# Reshaping a minibinder against a GyrI-like protein

Let's begin with the surface the binder covered. On one side, a stretch of helix and loop offered exposed backbone and several hydrophobic side chains. Beside it lay more polar loops, bearing an arginine, a serine, a histidine and aspartates, with a methionine among them. This surface belonged to our target, a GyrI-like small molecule binding domain-containing protein from Actinoplanes.

Here is the target's sequence: MPLVSSSLIDLRPSHGTFTLRDVDADAGVGASKAIKRAWEEVAASTGYEVWVVRAQDMLLVAVEVQTWDSVPDEPPSGTDWLGPVILPLRCATGDLILSDDARCLDDIVAPAGPGNYTVQVFYAGREEAVAAYQAIAETIGKLPVPKAIAYIDENLRGVERYLLRLYPGRPGREP

And here is the starting minibinder, 75 residues long: MRKVLEELEKEYGNEEFTLGTYIKIRDTLSASASEKNAIKVHKFMYKYKGKKSLQETFDKLYELVDEIEEEIKNQ

The two are predicted to dock like this:
């Protein structure tokens, strides 16, 4: 099952979320329900927009988006991935955006073009990121904002991690 | 929200702009707001984190709060 593409970005999800959607999707439709569910289950979908809720709001999270031409037949590499949360995503154009309001990957192409897709959301390091921030919070809280941000971005990026795997077909269809 | 922002400026306006002060301002102001408007505060402060002085941050927060309260008044 060949992997088609892989892109990695560090996001600082403002107000605790980042999303994956087709460029033509109406952002925010049904978002309240999806955010509540994602708060409980890490990720949820409106059908047109996948929402992921991060565990903390200060550290950069590492997000990888993979596109596959069919359902992946092996688990992601690494020893501590949790999930997946398995979600639908309707892609009206096949051009996708992963974003957090400040940064984005806007060059993600759905491998089978427009259509219905499944997104697997794997996650790791959520509790570790909370603990890591808490362990230094008093010390870095005394630093000027630019210095504090530089420190955590240099030393604590990527403790909280996400992997999104996108492949054609609606959830629940067997390969 | 404006009264809370005035109290925050009185308490913190002459302090160094540390991350702790940033978080305290964000969280205290957000707690005075509805869930929808707390989101606006978080997104606003995230956008300018590390890019504005403390006084500039208060100036922009007053603008945001005035917009929010005008929307509420006109509903």
């Amino acid at each position: 099952m060949p992997l088609v593409s892989s892109s990695l970005i560090d996001l600082r999800p403002s107000h605790g979320t980042f999303t994956l959607r087709d460029v033509d999707a109406d952002a925010g439709v049904g978002a309240s329900k999806a955010i509540k569910r994602a708060w409980e289950e890490v990720a949820a979908s409106t059908g047109y927009e996948v929402w992921v809720v991060r565990a903390q709001d200060m550290l950069l999270v590492a997000v990888e988006v993979q596109t596959w031409d069919s359902v992946p037949d092996e688990p992601p590499s690494g020893t501590d991935w949790l999930g997946p949360v398995i979600l639908p995503l309707r892609c009206a154009t096949g051009d996708l955006i992963l974003s957090d309001d400040a940064r984005c990957l806007d060059d993600i192409v759905a491998p089978a073009g427009p259509g219905n897709y499944t997104v697997q959301v794997f996650y790791a390091g959520r509790e570790e990121a909370v603990a890591a921030y808490q362990a230094i919070a008093e010390t870095i809280g005394k630093l000027p904002v630019p210095k504090a941000i530089a420190y955590i971005d240099e030393n604590l990026r990527g403790v909280e991690r996400y992997l999104l795997r996108l492949y054609p077909g609606r959830p629940g269809r067997e390969p | 929200m404006r009264k809370v922002l005035e109290e925050l400026e009185k308490e913190y306006g002459n302090e160094e702009f540390t991350l702790g002060t940033y978080i305290k301002i964000r969280d205290t102001l957000s707690a005075s707001a509805s869930e929808k408007n707390a989101i606006k505060v978080h997104k606003f402060m995230y956008k300018y984190k590390g890019k504005k002085s403390l006084q500039e941050t208060f100036d922009k927060l007053y603008e945001l709060v005035d917009e929010i309260e005008e929307e509420i008044k006109n509903q």

Every structure and every effect on binding came from a computer's assessment of the interface, not from measurement.

In the starting model, the binder's Phe17 through Gly20, leading into helix 2, hydrogen-bonded to the target's backbone at Gly141, Leu143 and Val145. The binder's Arg26 and Lys43 formed salt bridges with the target's Asp57 and Asp101, and its helix 3 lay along the target's Arg12, Ser14 and His15. Each mutant was built from, and compared with, the current lead, meaning the best design so far.

## Arginine 26 to phenylalanine, isoleucine 39 to serine, lysine 43 to asparagine

The first mutant changed arginine 26 to phenylalanine in helix 2, with isoleucine 39 to serine and lysine 43 to asparagine in helix 3. It ranked lower, and the starting design stayed. The mutant could not be placed reliably on the target, so we can reason only from what was removed: the charges that paired with the target's Asp57 and Asp101, and the isoleucine resting on its His15. Any of those losses may have mattered.

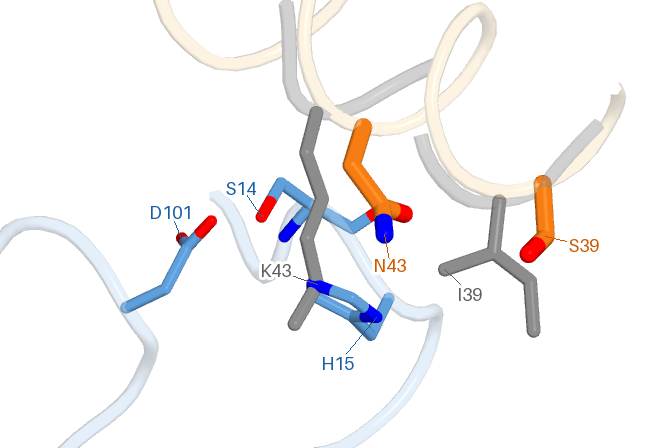
Lysine 43 to asparagine and isoleucine 39 to serine, with old side chains gray, new ones orange, and the target's Ser14, His15 and Asp101 blue. The close-ups each come from a single predicted structure, whose polar contacts are dashed; the text follows the consensus of the predictions, so the two can differ.

## Leucine 19 to arginine, alanine 38 to methionine, isoleucine 39 to valine

Next came leucine 19 to arginine in helix 2, plus alanine 38 to methionine and isoleucine 39 to valine in helix 3. The result was a predicted loss, again without a trustworthy pose. The binder's Leu19 had nestled among the target's Met58, Ile140 and Ala148, and a charge would plausibly have been unwelcome there. The other replacements, both near the target's His15, may have contributed too.

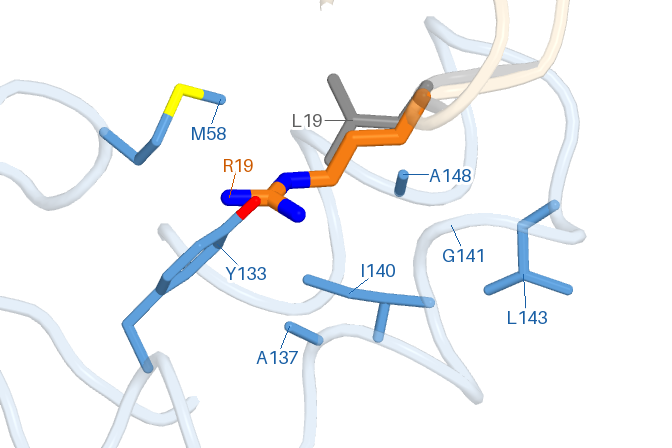
Leucine 19 to arginine, laid onto the earlier design's pose, among the target's Met58, Ile140 and Ala148.

## Lysine 49 to tyrosine

Changing lysine 49 to tyrosine, in the loop after helix 3, was predicted to boost binding, and this mutant became the current lead. The lysine had touched the target's Ile149 while holding its positive charge close to the target's Arg12. Tyrosine packed against both, and against the target's Met58 and Val145. Elsewhere, the binder's Tyr46 gained a hydrogen bond to that arginine, while its Tyr22 eased away from the valine. Relief of repulsion and broader packing probably both helped.

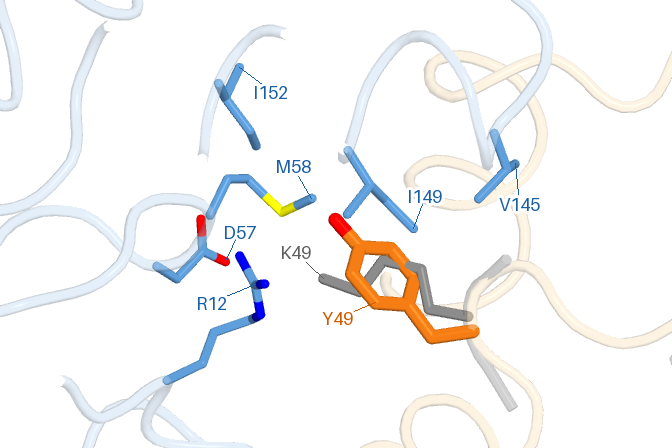
Lysine 49 to tyrosine, beside the target's Arg12, Met58, Val145 and Ile149.

## Glycine 20 to aspartate, histidine 42 to lysine, tyrosine 49 to leucine

With glycine 20 to aspartate in helix 2, histidine 42 to lysine in helix 3 and tyrosine 49 to leucine, the modelled interface improved. All three were carried forward.

The binder's Asp20 kept the backbone hydrogen bond to the target's Gly141 and added packing against it. The new Lys42 only grazed the target's Ser14, whereas the histidine had leaned on the target's His15, which the binder's Lys43 now reached. Leucine at 49 retained the target's Arg12, Val145 and Ile149, although the target's Met58 lost contact with binder positions 19, 23 and 49. With so mixed an exchange, no single replacement could take the credit.

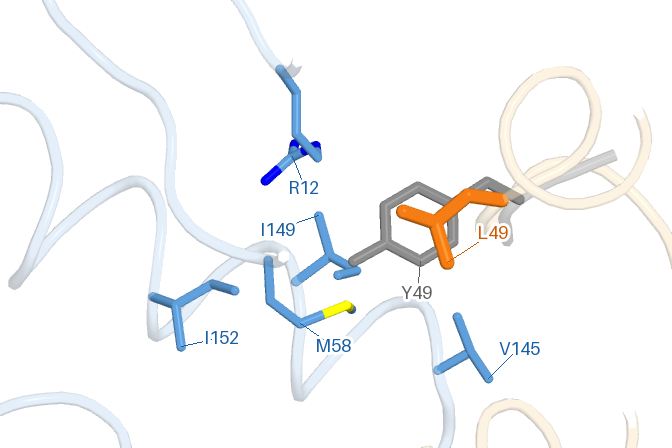
Tyrosine 49 to leucine, with the target's Arg12, Met58, Val145 and Ile149.

## Leucine 19 to phenylalanine

Leucine 19 to phenylalanine left predicted affinity about the same and was not kept. The ring preserved leucine's packing on the target's Ile140, Gly141 and Ala148, and also reached its Met58, Tyr133 and Ile149. A backbone hydrogen bond to the target's Gly141 appeared as well. So the site seemed to have room for a larger hydrophobic group, but notice that the extra contacts earned no higher ranking.

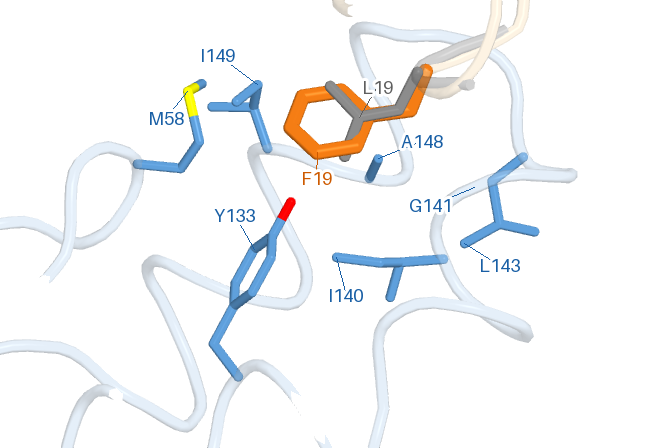
Leucine 19 to phenylalanine, among the target's Met58, Tyr133, Ile140, Ala148 and Ile149.

## Glutamate 16 to aspartate, phenylalanine 17 to tyrosine, isoleucine 39 to phenylalanine

This mutant combined glutamate 16 to aspartate and phenylalanine 17 to tyrosine, in the loop before helix 2, with isoleucine 39 to phenylalanine. Predicted affinity fell, and the current lead stood. Tyrosine held the target's Val145 as phenylalanine had, and aspartate gave up only a faint touch on the target's Pro144. The clearer change was at the target's His15, which lost packing from binder positions 39 and 43. That was a possible cause, though it was not isolated.

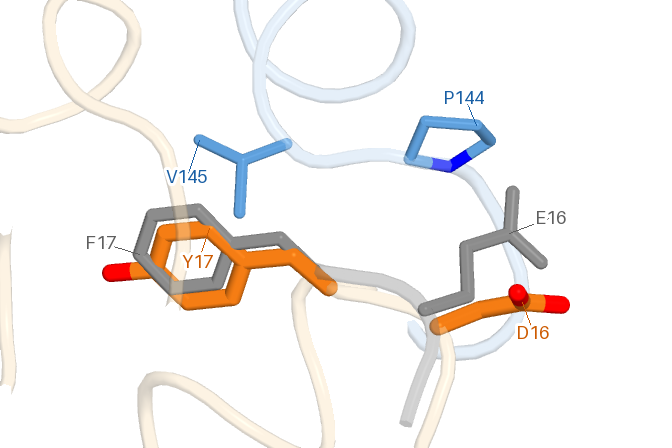
Phenylalanine 17 to tyrosine and glutamate 16 to aspartate, near the target's Pro144 and Val145.

## Glutamate 16 to lysine, threonine 18 to aspartate, tyrosine 46 to lysine

Glutamate 16 to lysine and threonine 18 to aspartate in that same loop, with tyrosine 46 to lysine in helix 3, brought a large predicted loss. The binder's Lys16 found no lasting partner, and its Asp18 lacked threonine's hydrogen bond to the backbone of the target's Gly141. Lysine at 46 still lay on the target's Arg12 and Ser14, but left its Ala102 and bonded to the backbone of its Asp57 instead of Arg12. Losing the threonine hydroxyl, the aromatic ring or both may have been costly.

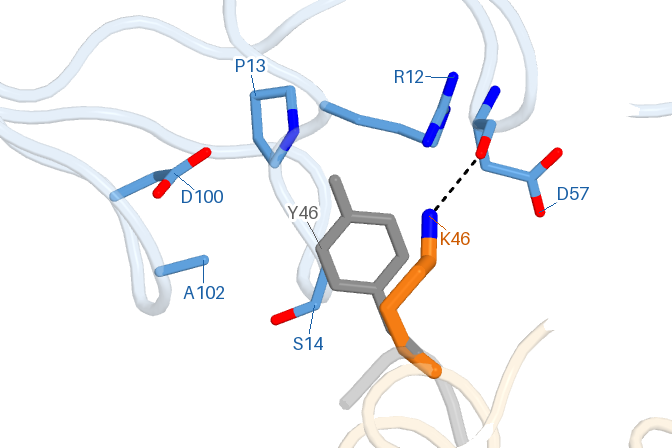
Tyrosine 46 to lysine, with the target's Arg12, Ser14, Asp57 and Ala102.

## Aspartate 20 to glutamate, tyrosine 46 to proline, leucine 49 to phenylalanine

The mutant carrying aspartate 20 to glutamate, tyrosine 46 to proline and leucine 49 to phenylalanine ranked far lower. Glutamate kept the contacts with the target's Gly141, and phenylalanine added the target's Met58 to leucine's partners. Proline, however, retained only the target's Ser14, letting go of its Arg12 and Ala102. Proline also lacks the amide hydrogen that a helix relies on, which made it the likeliest suspect.

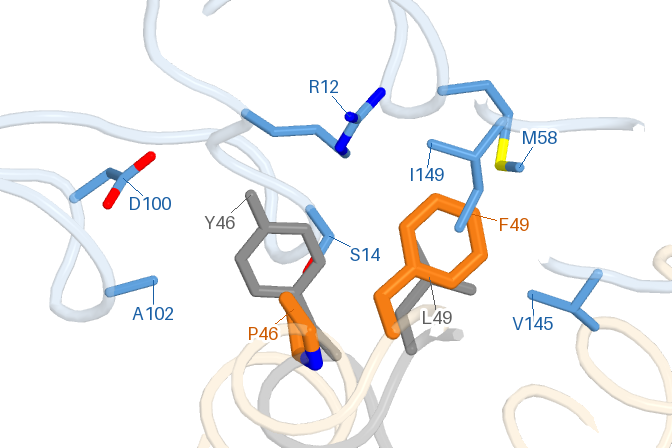
Leucine 49 to phenylalanine and tyrosine 46 to proline, near the target's Arg12, Ser14, Met58 and Val145.

## Tyrosine 22 to phenylalanine

In helix 2, tyrosine 22 to phenylalanine gave a predicted gain and entered the current lead. Either ring merely brushed the target's Val145. Removing the hydroxyl was the only change, so the credit belonged there, but the contacts did not explain it.

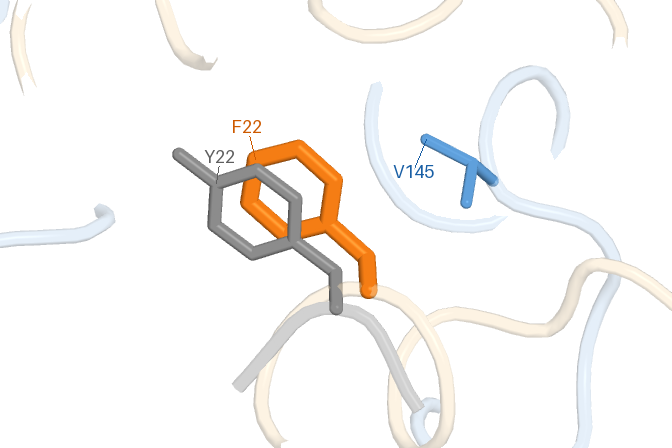
Tyrosine 22 to phenylalanine, beside the target's Val145.

## Threonine 18 to isoleucine

Threonine 18 to isoleucine was predicted to diminish binding and was set aside. Both branched side chains packed against the target's Lys142 and Leu143, but isoleucine had no hydroxyl to offer the backbone of the target's Gly141. A new salt bridge between the binder's Asp20 and the target's Lys142 did not make up the difference. This suggested that threonine's hydrogen bond was worth more here than added hydrophobic bulk.

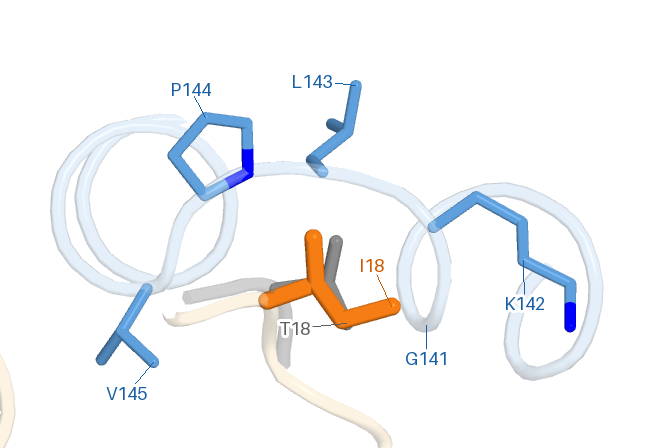
Threonine 18 to isoleucine, against the target's Gly141, Lys142 and Leu143.

## Methionine 45 to leucine, tyrosine 46 to phenylalanine, lysine 52 to isoleucine

Then came methionine 45 to leucine and tyrosine 46 to phenylalanine in helix 3, with lysine 52 to isoleucine in the following loop. Predicted affinity rose, and all three joined the current lead.

By this stage, the binder's Tyr46 had been hydrogen-bonding to the backbone of the target's Asp57. Phenylalanine gave that up, kept the target's Arg12 and Ser14, and added its Met58, a natural partner for a nonpolar ring. The binder's Lys42 also settled onto the target's His15. Binder positions 45 and 52 had no consistent target contact before or after, so any contribution from them was presumably indirect.

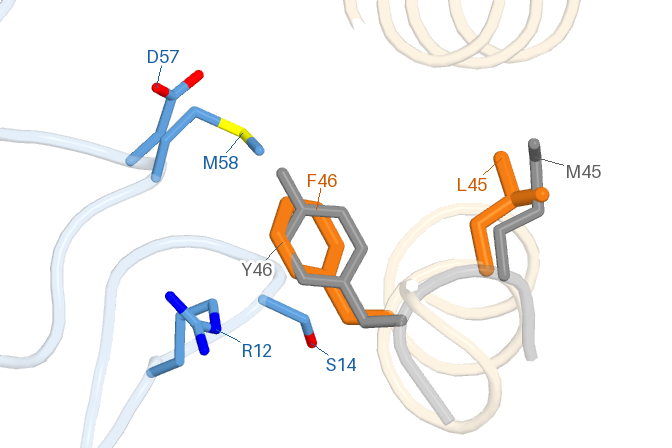
Tyrosine 46 to phenylalanine and methionine 45 to leucine, with the target's Arg12, Ser14, Asp57 and Met58.

## Leucine 19 to alanine, isoleucine 39 to leucine, lysine 43 to glycine

After leucine 19 to alanine, isoleucine 39 to leucine and lysine 43 to glycine, the modelled interface deteriorated sharply. Alanine fell short of the target's Ile140 and Ala148. Glycine made a backbone hydrogen bond with the target's Ser14 but surrendered the salt bridge to its Asp101, and binder positions 39, 42 and 43 all loosened from the target's His15. Weakening both sides of the interface together probably explained the size of the loss.

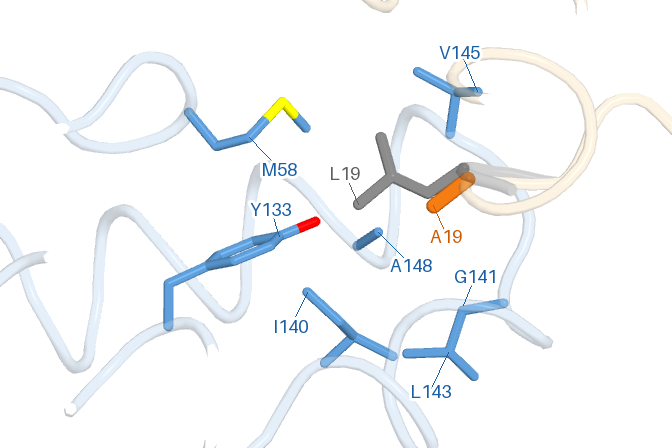
Leucine 19 to alanine, among the target's Ile140, Gly141, Leu143 and Ala148.

## Phenylalanine 17 to methionine, aspartate 20 to asparagine, leucine 49 to arginine

Phenylalanine 17 to methionine, aspartate 20 to asparagine and leucine 49 to arginine together produced a large predicted loss. Methionine maintained the contacts with the target's Val145, and asparagine added a hydrogen bond to its Gly141. Arginine abandoned leucine's packing and put a positive charge back beside the target's Arg12. That echoed the original lysine and seemed the most likely cause.

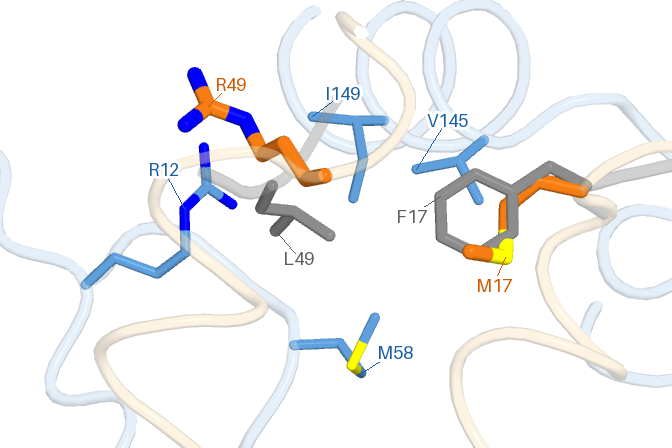
Leucine 49 to arginine and phenylalanine 17 to methionine, near the target's Arg12, Val145 and Ile149.

## Phenylalanine 17 to tyrosine, aspartate 20 to asparagine, arginine 26 to methionine

With phenylalanine 17 to tyrosine, aspartate 20 to asparagine and arginine 26 to methionine, predicted affinity fell steeply. The first two preserved their contacts with the target's Val145 and Gly141. Methionine could not replace the salt bridge to the target's Asp57, and the binder's Leu49 slipped off the target's Arg12. The missing bridge was a tempting explanation, but the tyrosine and the asparagine had each appeared in another lower-ranking mutant, so neither was cleared.

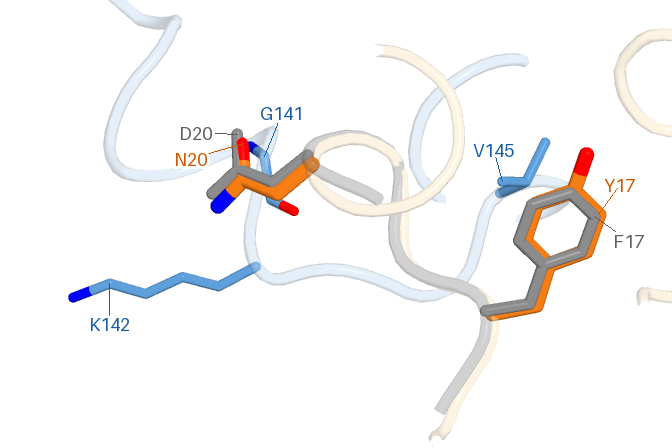
Phenylalanine 17 to tyrosine and aspartate 20 to asparagine, with the target's Gly141, Lys142 and Val145.

## Aspartate 20 to glutamine, lysine 42 to glutamine, phenylalanine 46 to glutamate

Aspartate 20 to glutamine, lysine 42 to glutamine and phenylalanine 46 to glutamate were predicted to diminish binding greatly. The binder's Gln20 still held the target's Gly141, while its Gln42 only skimmed the target's His15. Glutamate traded the ring's packing on the target's Arg12, Ser14 and Met58 for glancing contacts. Despite the nearby arginine, a negative charge appeared to be a poor substitute for a broad aromatic face.

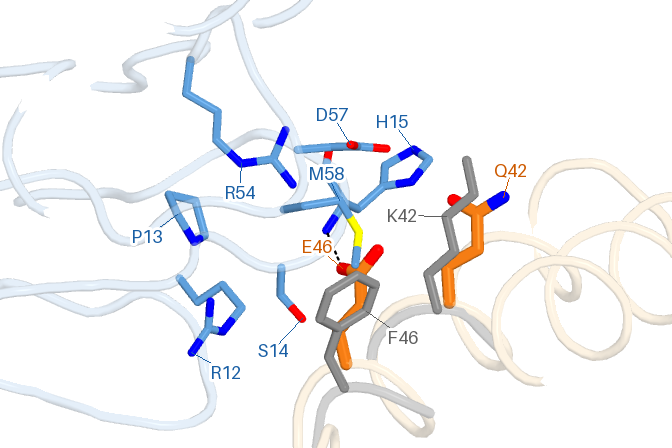
Phenylalanine 46 to glutamate and lysine 42 to glutamine, beside the target's Arg12, Ser14, His15 and Met58.

## Glutamate 16 to arginine, leucine 49 to glutamate, glycine 50 to asparagine

The loop replacements glutamate 16 to arginine, leucine 49 to glutamate and glycine 50 to asparagine gave a mutant that ranked far lower. Binder position 16 still hardly reached the target's Pro144. Asparagine gained packing on the target's Val145, Pro146 and Ile149, but glutamate at 49 made no stable contact, and the binder's Lys42 left the target's His15. A reasonable inference was that the hydrophobic patch facing position 49 suited neither sign of charge.

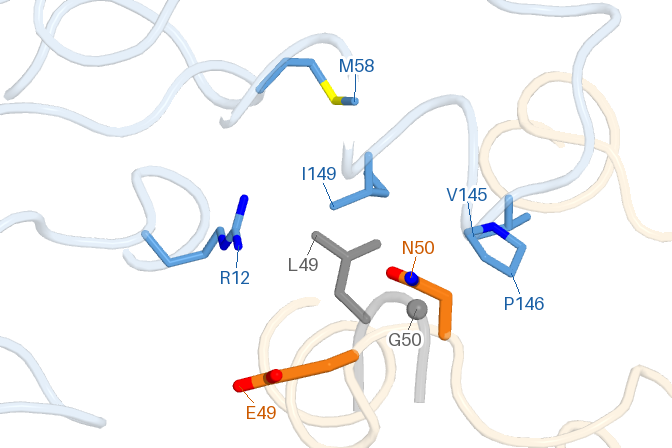
Leucine 49 to glutamate and glycine 50 to asparagine, near the target's Arg12, Val145, Pro146 and Ile149.

## What this target wanted from a binder

The overall best was the mutant that introduced Leu45, Phe46 and Ile52 into a binder already carrying Asp20, Phe22, Lys42 and Leu49. It ranked far higher than the start, and its interface was predicted with confidence.

Here is its sequence: MRKVLEELEKEYGNEEFTLDTFIKIRDTLSASASEKNAIKVKKFLFKYLGKISLQETFDKLYELVDEIEEEIKNQ

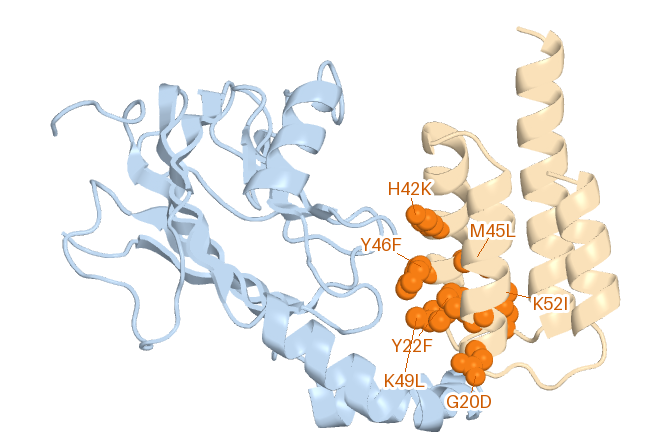
The whole final complex, with the target pale blue, the binder pale orange, and side chains that differ from the start as orange spheres.

So what should you take away? The predictions favored a binder whose residues 17 to 20 paired with the target's backbone at Gly141, Leu143 and Val145. That segment carried phenylalanine at 17, a hydrogen-bonding threonine at 18, a sizeable hydrophobic residue at 19, either leucine or phenylalanine, and aspartate at 20. Nearby, at binder position 22, phenylalanine was preferred to tyrosine.

They also favored an aromatic ring at binder position 46, against the target's Arg12, Ser14 and Met58, and an uncharged packing residue at 49, against its Val145 and Ile149. Every lead kept the binder's Ile39 on the target's His15, and the binder's Arg26 and Lys43 opposite the target's Asp57 and Asp101.

The predictions argued against removing the binder's hydroxyl at 18 or placing a charge at 49. More tentatively, since these replacements came in groups, they argued against arginine or alanine at 19, proline or a charge at 46, and giving up either salt bridge.